User: The site on this peptidoglycan-binding domain-containing protein from Vibrio owensii mixes acidic side chains and arginines with aliphatic groups and a tyrosine. How does a nanobody cover the greasy parts while satisfying the charges beside them?

The target sequence is: AMGNEIERATLSVGSRGDDVRELQLALNISPDGVFGSGDTLPALIEYQRDHKLTPDGVCGTSTWRSIECEVYGL

The starting nanobody is: QVQLVESGGGLVQAGGSLRLSCAASGYTSSIFIMGWFRQAPGKEREGVAAMNLITDRALYADSVKGRFTISRDKGKNTVYLQMDSLKPEDTATYYCAARTTPSFDGGYDHWGQGTQVTVSS

The two are predicted to dock like this:
């Protein structure tokens, strides 16, 4: 199999799936694949504040780019 | 523990191709990300490509997009870097690295010994 280049989905409360698991692992929280308001939302907002992003609880392009730099090393 | 062994480096003419391999062994079920980094003499180590092993998402540095492809064999602990259209500025020691979950110290915590890639003009 070859690696994929896939556009990043925008994630927010209610999002589910492997992209949510990827976000949760990057935020160092339980990777259950469900973007809930109990743990994933506050962890994302904290990450956004700590990295000078708009703390809107929406993992869009700017948040993903920050994660790529900080977590993946790219 | 996790061990990483790179192979596939060598000398190649500009415009040519090489394929690097990174074999992971040990406690590999904990690996979240595998990445390729490179360091040329006198320069800082830089990220080249990375793959999320949960989603199979591939990520690339801007300098290699369109020329390099990271991939893996499904169900295996081997990651590849296909390097096409090589340029002299791609000359470096290439390192495979892994980031495990949980992330204890916040970064890539396992590194290979490196493989040399030399691109002659």
């Amino acid at each position: 199999a070859m690696g994929n280049e896939i556009e990043r989905a925008t994630l927010s409360v209610g999002s589910r799936g492997d992209d949510v698991r990827e976000l949760q692992l990057a935020l160092n929280i339980s990777p259950d694949g469900v973007f809930g308001s109990g743990d994933t939302l506050p962890a994302l907002i904290e990450y956004q504040r700590d990295h000078k992003l708009t703390p809107d609880g929406v993992c869009g392009t700017s948040t993903w780019r920050s994660i790529e730099c900080e977590v993946y090393g790219l | 523990q996790v061990q990483l062994v790179e192979s596939g480096g060598g000398l190649v003419q500009a415009g040519g191709s090489l394929r690097l391999s990174c074999a992971a062994s040990g406690y590999t079920s904990s690996i979240f990300i595998m990445g390729w980094f490179r360091q040329a003499p006198g320069k800082e180590r830089e990220g080249v490509a990375a793959m999320n092993l949960i989603t199979d998402r591939a990520l690339y540095a801007d300098s290699v997009k369109g020329r390099f492809t990271i991939s893996r064999d499904k169900g295996k602990n081997t990651v590849y870097l296909q390097m096409d259209s090589l340029k002299p500025e791609d000359t470096a020691t290439y390192y495979c690295a892994a980031r495990t979950t949980p992330s204890f110290d916040g970064g890539y915590d396992h590194w290979g010994q490196g493989t040399q890639v030399t691109v002659s003009s």

Model: We can examine that by comparing each mutant with the reference, the best design so far. Nothing here is measured: the structures and all effects on binding are computed. Numbering is sequential along each chain, with no antibody scheme.

At the start, the binder's CDR1 residues F32 and I33 cover target L25, V71 and Y72. Binder CDR2 reaches from target D18 and E22 to L74, while CDR3 meets L25, V71 and Y72.

User: Is R57F, in the binder's CDR2, likely to gain or lose affinity?

Model: It is predicted to lose affinity. Binder R57 forms salt bridges with target D19 and E22, despite lying near the positive R8. Phenylalanine rests against R8 and Y72 but cannot pair with acids, and the nanobody shifts. Here the lost bridges probably outweigh any relief from repulsion.

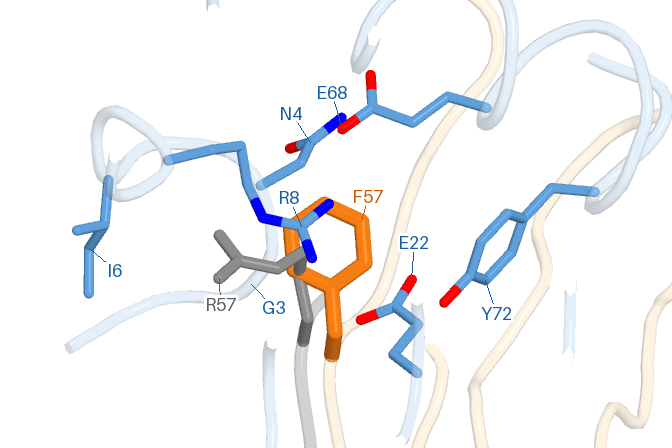
R57F near target R8, E22 and Y72, with the old side chain gray, the new one orange and target residues blue. Dashes in these pictures mark polar contacts in a single prediction; the text counts only contacts that most of the models share.

User: True or false: F32Y+I33L+A50N+R57E, across CDR1 and CDR2, weakens binding.

Model: True, the predicted binding is far weaker. No reliable arrangement emerges, so the new contacts are unknown. Glutamate at binder 57 might repel target D19 and E22, but the other mutations also alter residues covering L25, V71 and Y72.

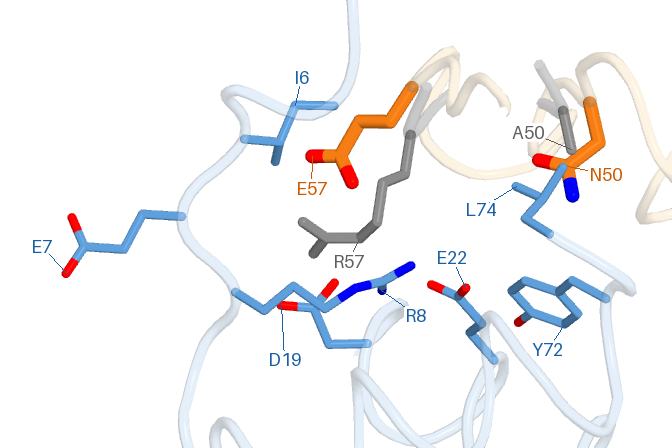
R57E and A50N with target R8, D19, E22 and Y72.

User: Does A50T+L59F, in CDR2, improve, impair or maintain binding?

Model: It likely impairs it severely. Binder A50 and L59 both lie against target Y72, with L59 also reaching E68 and L74. Enlarging both may crowd that tyrosine, though the complex is too uncertain to show it.

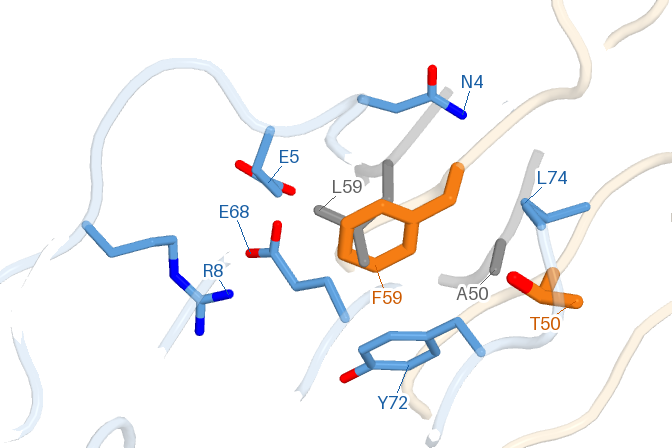
L59F and A50T with target E68, Y72 and L74.

User: Classify I54V+R99Y, in CDR2 and CDR3: enhancing, neutral or detrimental?

Model: Enhancing, by prediction, and it becomes the reference. The smaller binder V54 still touches target L25. Y99 stays against V71 without arginine's hydrogen bond to its backbone, and binder F32 now reaches A26. An uncharged residue may suit the nonpolar V71 better, but either mutation could be responsible.

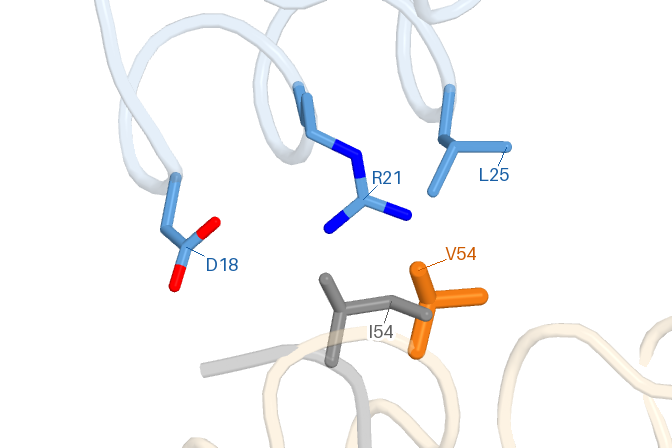
I54V with target D18, R21 and L25.

User: Would S103F+Y108P, in CDR3, gain or lose affinity?

Model: A large loss is expected. Binder Y108 lies against target Y72 and hydrogen-bonds to its backbone, whereas proline only grazes V71. F103 trades a backbone hydrogen bond with N28 for contact with L25 and A26. The nanobody moves, and the new nonpolar contacts apparently fail to compensate.

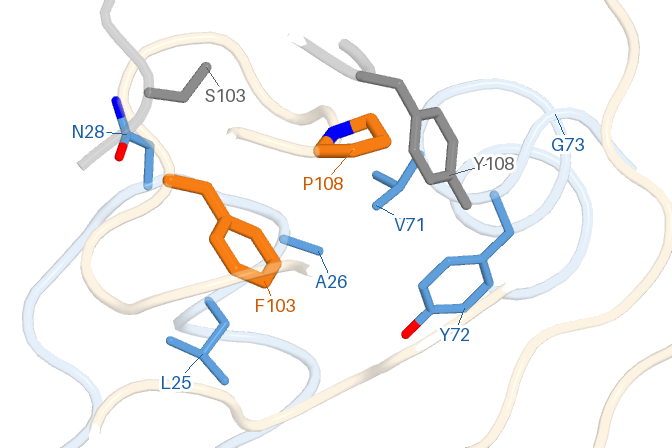
S103F and Y108P with target L25, A26, N28, V71 and Y72.

User: True or false: L59K+Y99M+P102T+S103T, in CDR2 and CDR3, binds less well than the reference.

Model: True, far less well in the prediction, with no dependable placement on the target. Lysine puts a charge where binder L59 covers target E68 and Y72. Losing that nonpolar cover is a plausible cost, but the CDR3 changes near V71 and N28 may matter too.

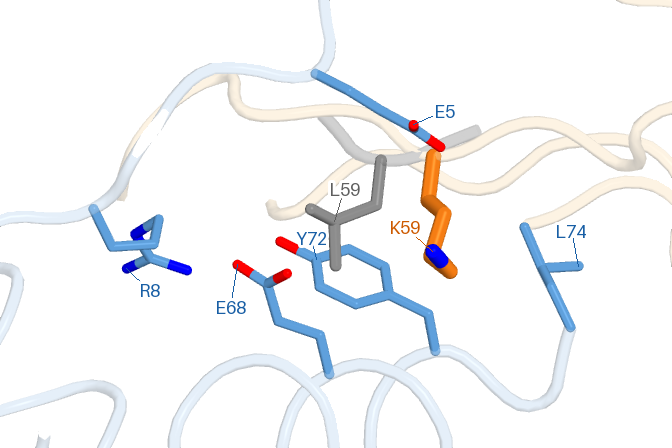
L59K with target R8, E68, Y72 and L74.

User: What is your estimate for N52S, in CDR2?

Model: It likely improves binding, and it is carried forward. Binder N52 hydrogen-bonds to target Y72, while the shorter serine bonds to E22. Binder T55 also gains a hydrogen bond to E22, and F32 and V54 close in on it, although R57 loses its bridge there and A50 eases off Y72. Small hydroxyl groups appear to suit this carboxylate.

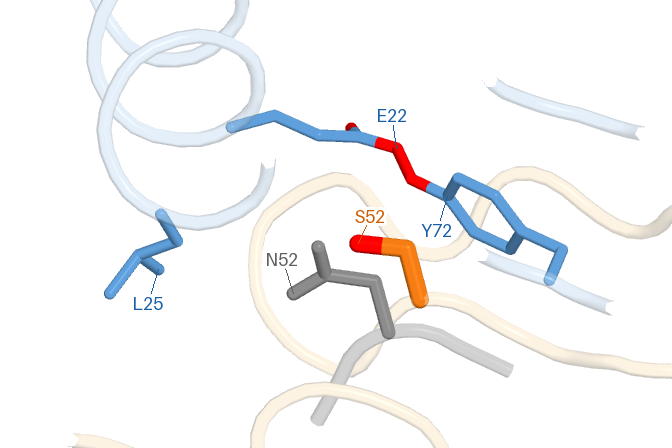
N52S with target E22, L25 and Y72.

User: How would you classify V54L+L59I+T101M+S103A, in CDR2 and CDR3?

Model: It is predicted to be detrimental. Binder residues 54, 101 and 103 keep their partners, and I59 keeps target E68, Y72 and L74 while losing N4. However, binder S52 no longer bonds to E22. Even conservative swaps may disturb a neighbor's polar contact.

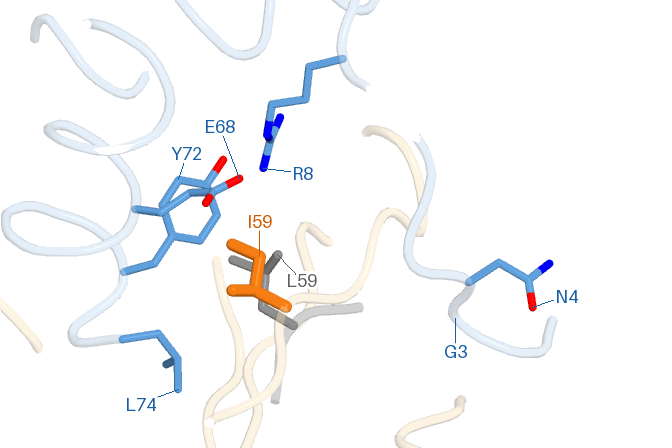
L59I with target N4, E68, Y72 and L74.

User: Is I33L+R57A, in CDR1 and CDR2, likely to gain or lose affinity?

Model: Likely neither, so the reference stands. Binder L33 keeps target Y72 but loses V71, and F32 gains Y72. Alanine removes the positive charge beside R8 and scarcely reaches it. R57 has no salt bridge in this reference, which may explain why it can go.

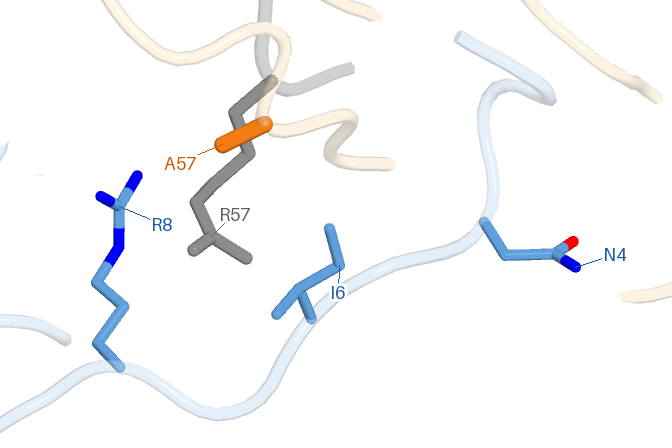
R57A with target N4, I6 and R8.

User: True or false: S52N+V54I+L59A+Y108R, in CDR2 and CDR3, weakens binding.

Model: True, a large predicted loss. Binder A59 retains only target E68, and R108 gives up the ring contact and hydrogen bond with Y72. The nanobody repositions, I54 moves from R21 and E22 to D18, and T55 leaves E22, although N52 bonds to it. Uncovering Y72 is one likely cause.

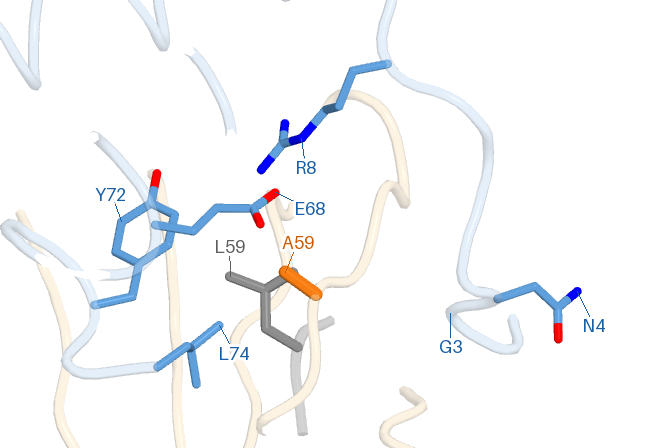
L59A with target E68, Y72 and L74.

User: Does I33P+A50L, in CDR1 and CDR2, improve, impair or maintain binding?

Model: The model suggests severe impairment. Binder L50 lies against target Y72 and L74, which alanine only brushes. But P33 loses V71 and Y72, and binder S103 loses its backbone bond to N28. Proline may distort CDR1, or leucine may be too bulky.

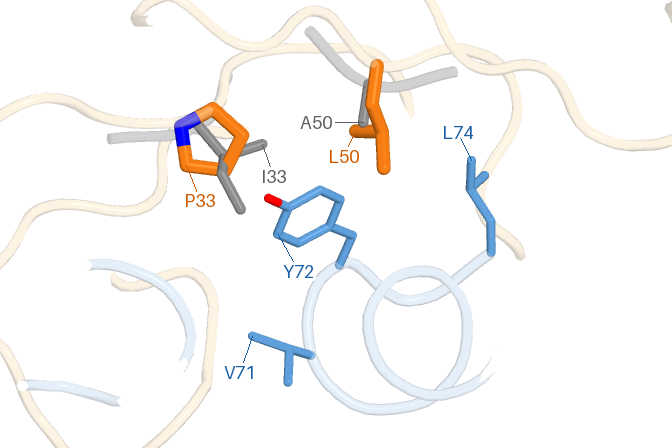
A50L and I33P with target V71, Y72 and L74.

User: Is D56G+A58P+Y99L+P102D, in CDR2 and CDR3, enhancing, neutral or detrimental?

Model: Neutral, as computed, and it is not kept. Binder 56 and 58 make no lasting target contact before or after. L99 only skims target V71, and D102 loses a faint touch on N28. Binder F32 and T101 shed contacts while F37 and V54 gain some, perhaps balancing out.

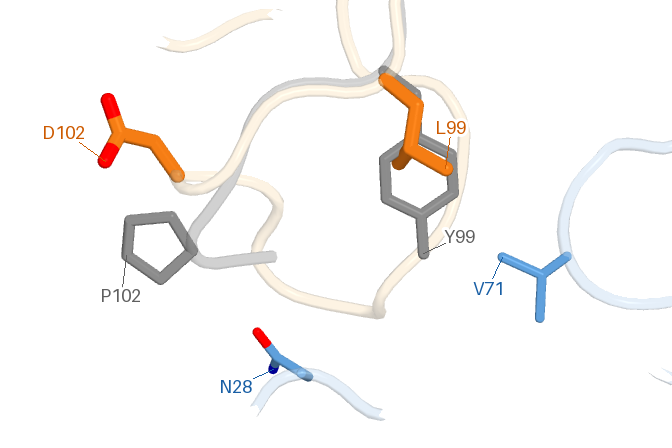
Y99L and P102D with target N28 and V71.

User: Would Y99L+T101N+P102S+G106I, all in CDR3, gain or lose affinity?

Model: It is predicted to gain, and it becomes the reference. Binder residue 99 moves from target V71 to Y72, N101 keeps L25, and neither S102 nor I106 holds a target contact. Binder V54 adds D18 while F32 leaves E22. Leucine against the aromatic ring may help, but Y99L also appears in the previous, neutral mutant, so the surrounding loop probably matters.

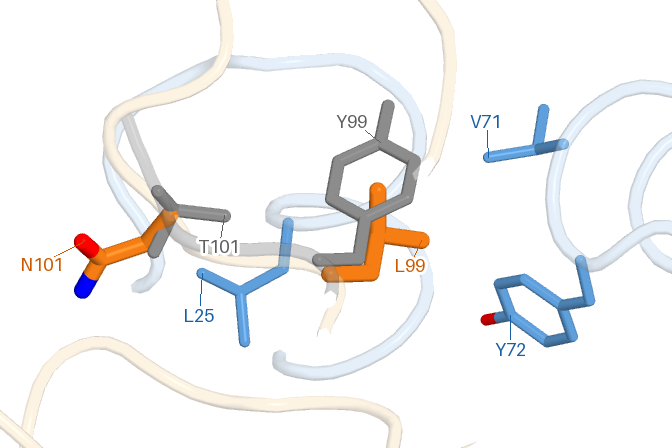
T101N and Y99L with target L25, V71 and Y72.

User: True or false: S52N+F104V, in CDR2 and CDR3, binds less well.

Model: True, the modelled binding is much poorer. Binder N52 switches from target E22 back to Y72, and V54 slides from D18 and E22 to L25, though R57 regains its E22 bridge. This largely undoes the serine arrangement. V104 loses only a slight touch on N28, but could affect loop shape.

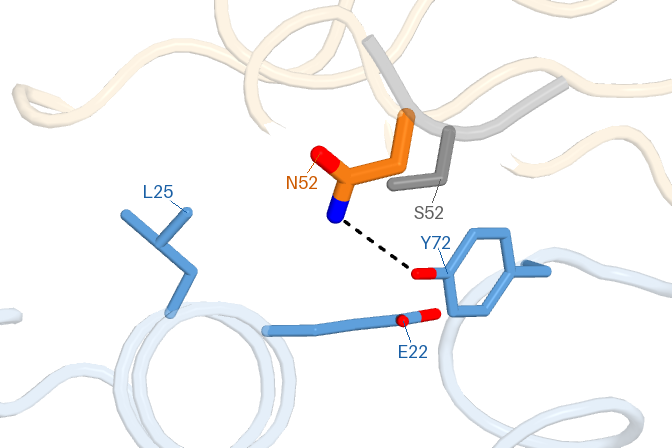
S52N with target E22, L25 and Y72.

User: What is your estimate for F32I+R57K+L59N+F104Y, spanning all the CDRs?

Model: It likely impairs binding greatly, despite attractive new contacts. Binder K57 bridges to target D19, N59 hydrogen-bonds to R8, and Y104 bonds to the backbone of L25 and A26. Yet I32 loses A26, N59 loses E68 and L74, and the shifted nanobody breaks the bond between S52 and E22. The gains apparently cannot repay those losses.

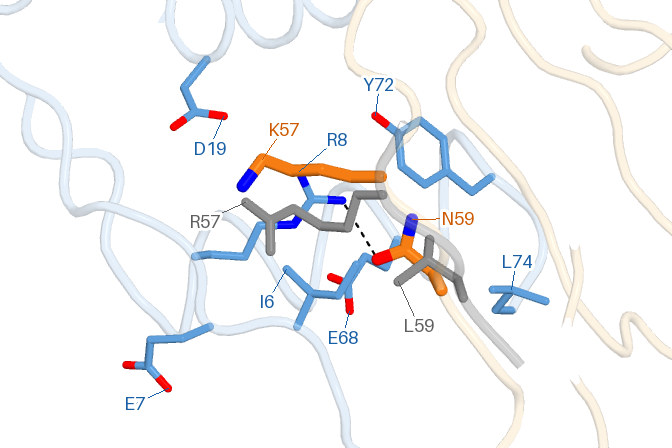
L59N and R57K with target R8, D19, E68, Y72 and L74.

User: How would you classify V54I+A58I+L99G+Y108F, in CDR2 and CDR3?

Model: The predicted effect is detrimental. Binder G99 has no side chain to cover target Y72, and F108 keeps the ring contact but lacks the hydroxyl to bond with its backbone. I54 exchanges E22 for L25, while I58 stays off the target. A weaker hold on Y72 or E22 could explain it.

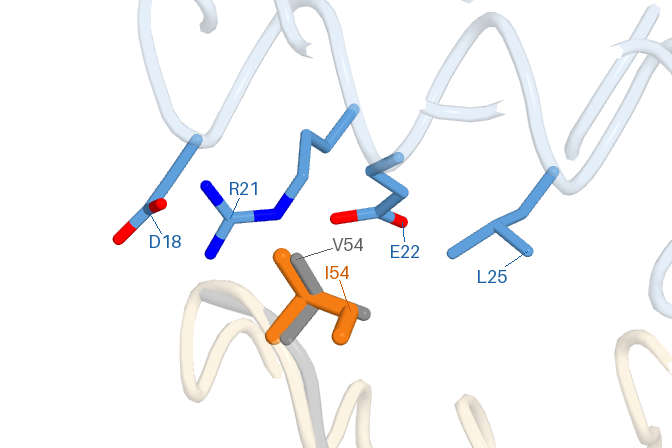
V54I with target D18, R21, E22 and L25.

User: Is I33P+R57K, in CDR1 and CDR2, likely to gain or lose affinity?

Model: A loss is predicted. Binder K57 touches target I6, bonds to the E7 backbone and bridges to D19, though it remains near the positive R8. P33 keeps Y72, and F32 gains it, but L99 loses it. Proline may disturb the packing there, although its effect is not isolated.

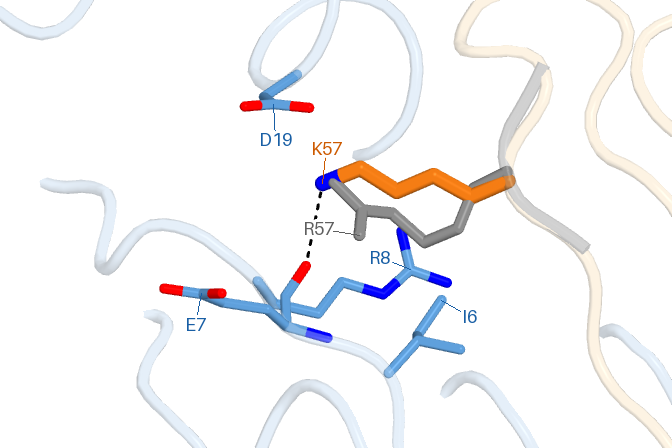
R57K with target I6, E7, R8 and D19.

User: Which design comes out best?

Model: The one carrying N52S+I54V+R99L+T101N+P102S+G106I relative to the start. Its interface is modelled with confidence and its predicted binding is far better, though real binding is unknown.

Its sequence is: QVQLVESGGGLVQAGGSLRLSCAASGYTSSIFIMGWFRQAPGKEREGVAAMSLVTDRALYADSVKGRFTISRDKGKNTVYLQMDSLKPEDTATYYCAALTNSSFDIGYDHWGQGTQVTVSS

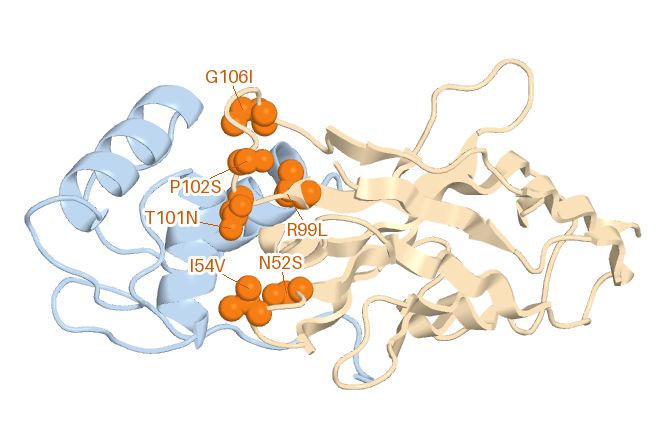
The whole final complex, with the target pale blue, the binder pale orange and side chains that differ from the start as orange spheres.

User: So what does this target want from a binder?

Model: The predictions favor nonpolar cover around target Y72, from binder I33, L59, L99 and Y108, with the Y108 hydroxyl bonding to the target backbone. At target E22 they favor small hydroxyl donors, binder S52 and T55, beside a compact V54. Binder F32 covers target L25 and A26, with N101 also against L25. S52 has the clearest support, since its gain comes from a single mutation.

The predictions disfavor mutants that enlarge binder 50, put proline at 33, replace L59 or Y108, or restore asparagine at 52, although all of these come in combinations. Binder 57 seems more forgiving once S52 is present, and mutants with a new salt bridge there still fare worse. Added contacts appear to be a poor trade when they loosen the hold on target E22 or Y72.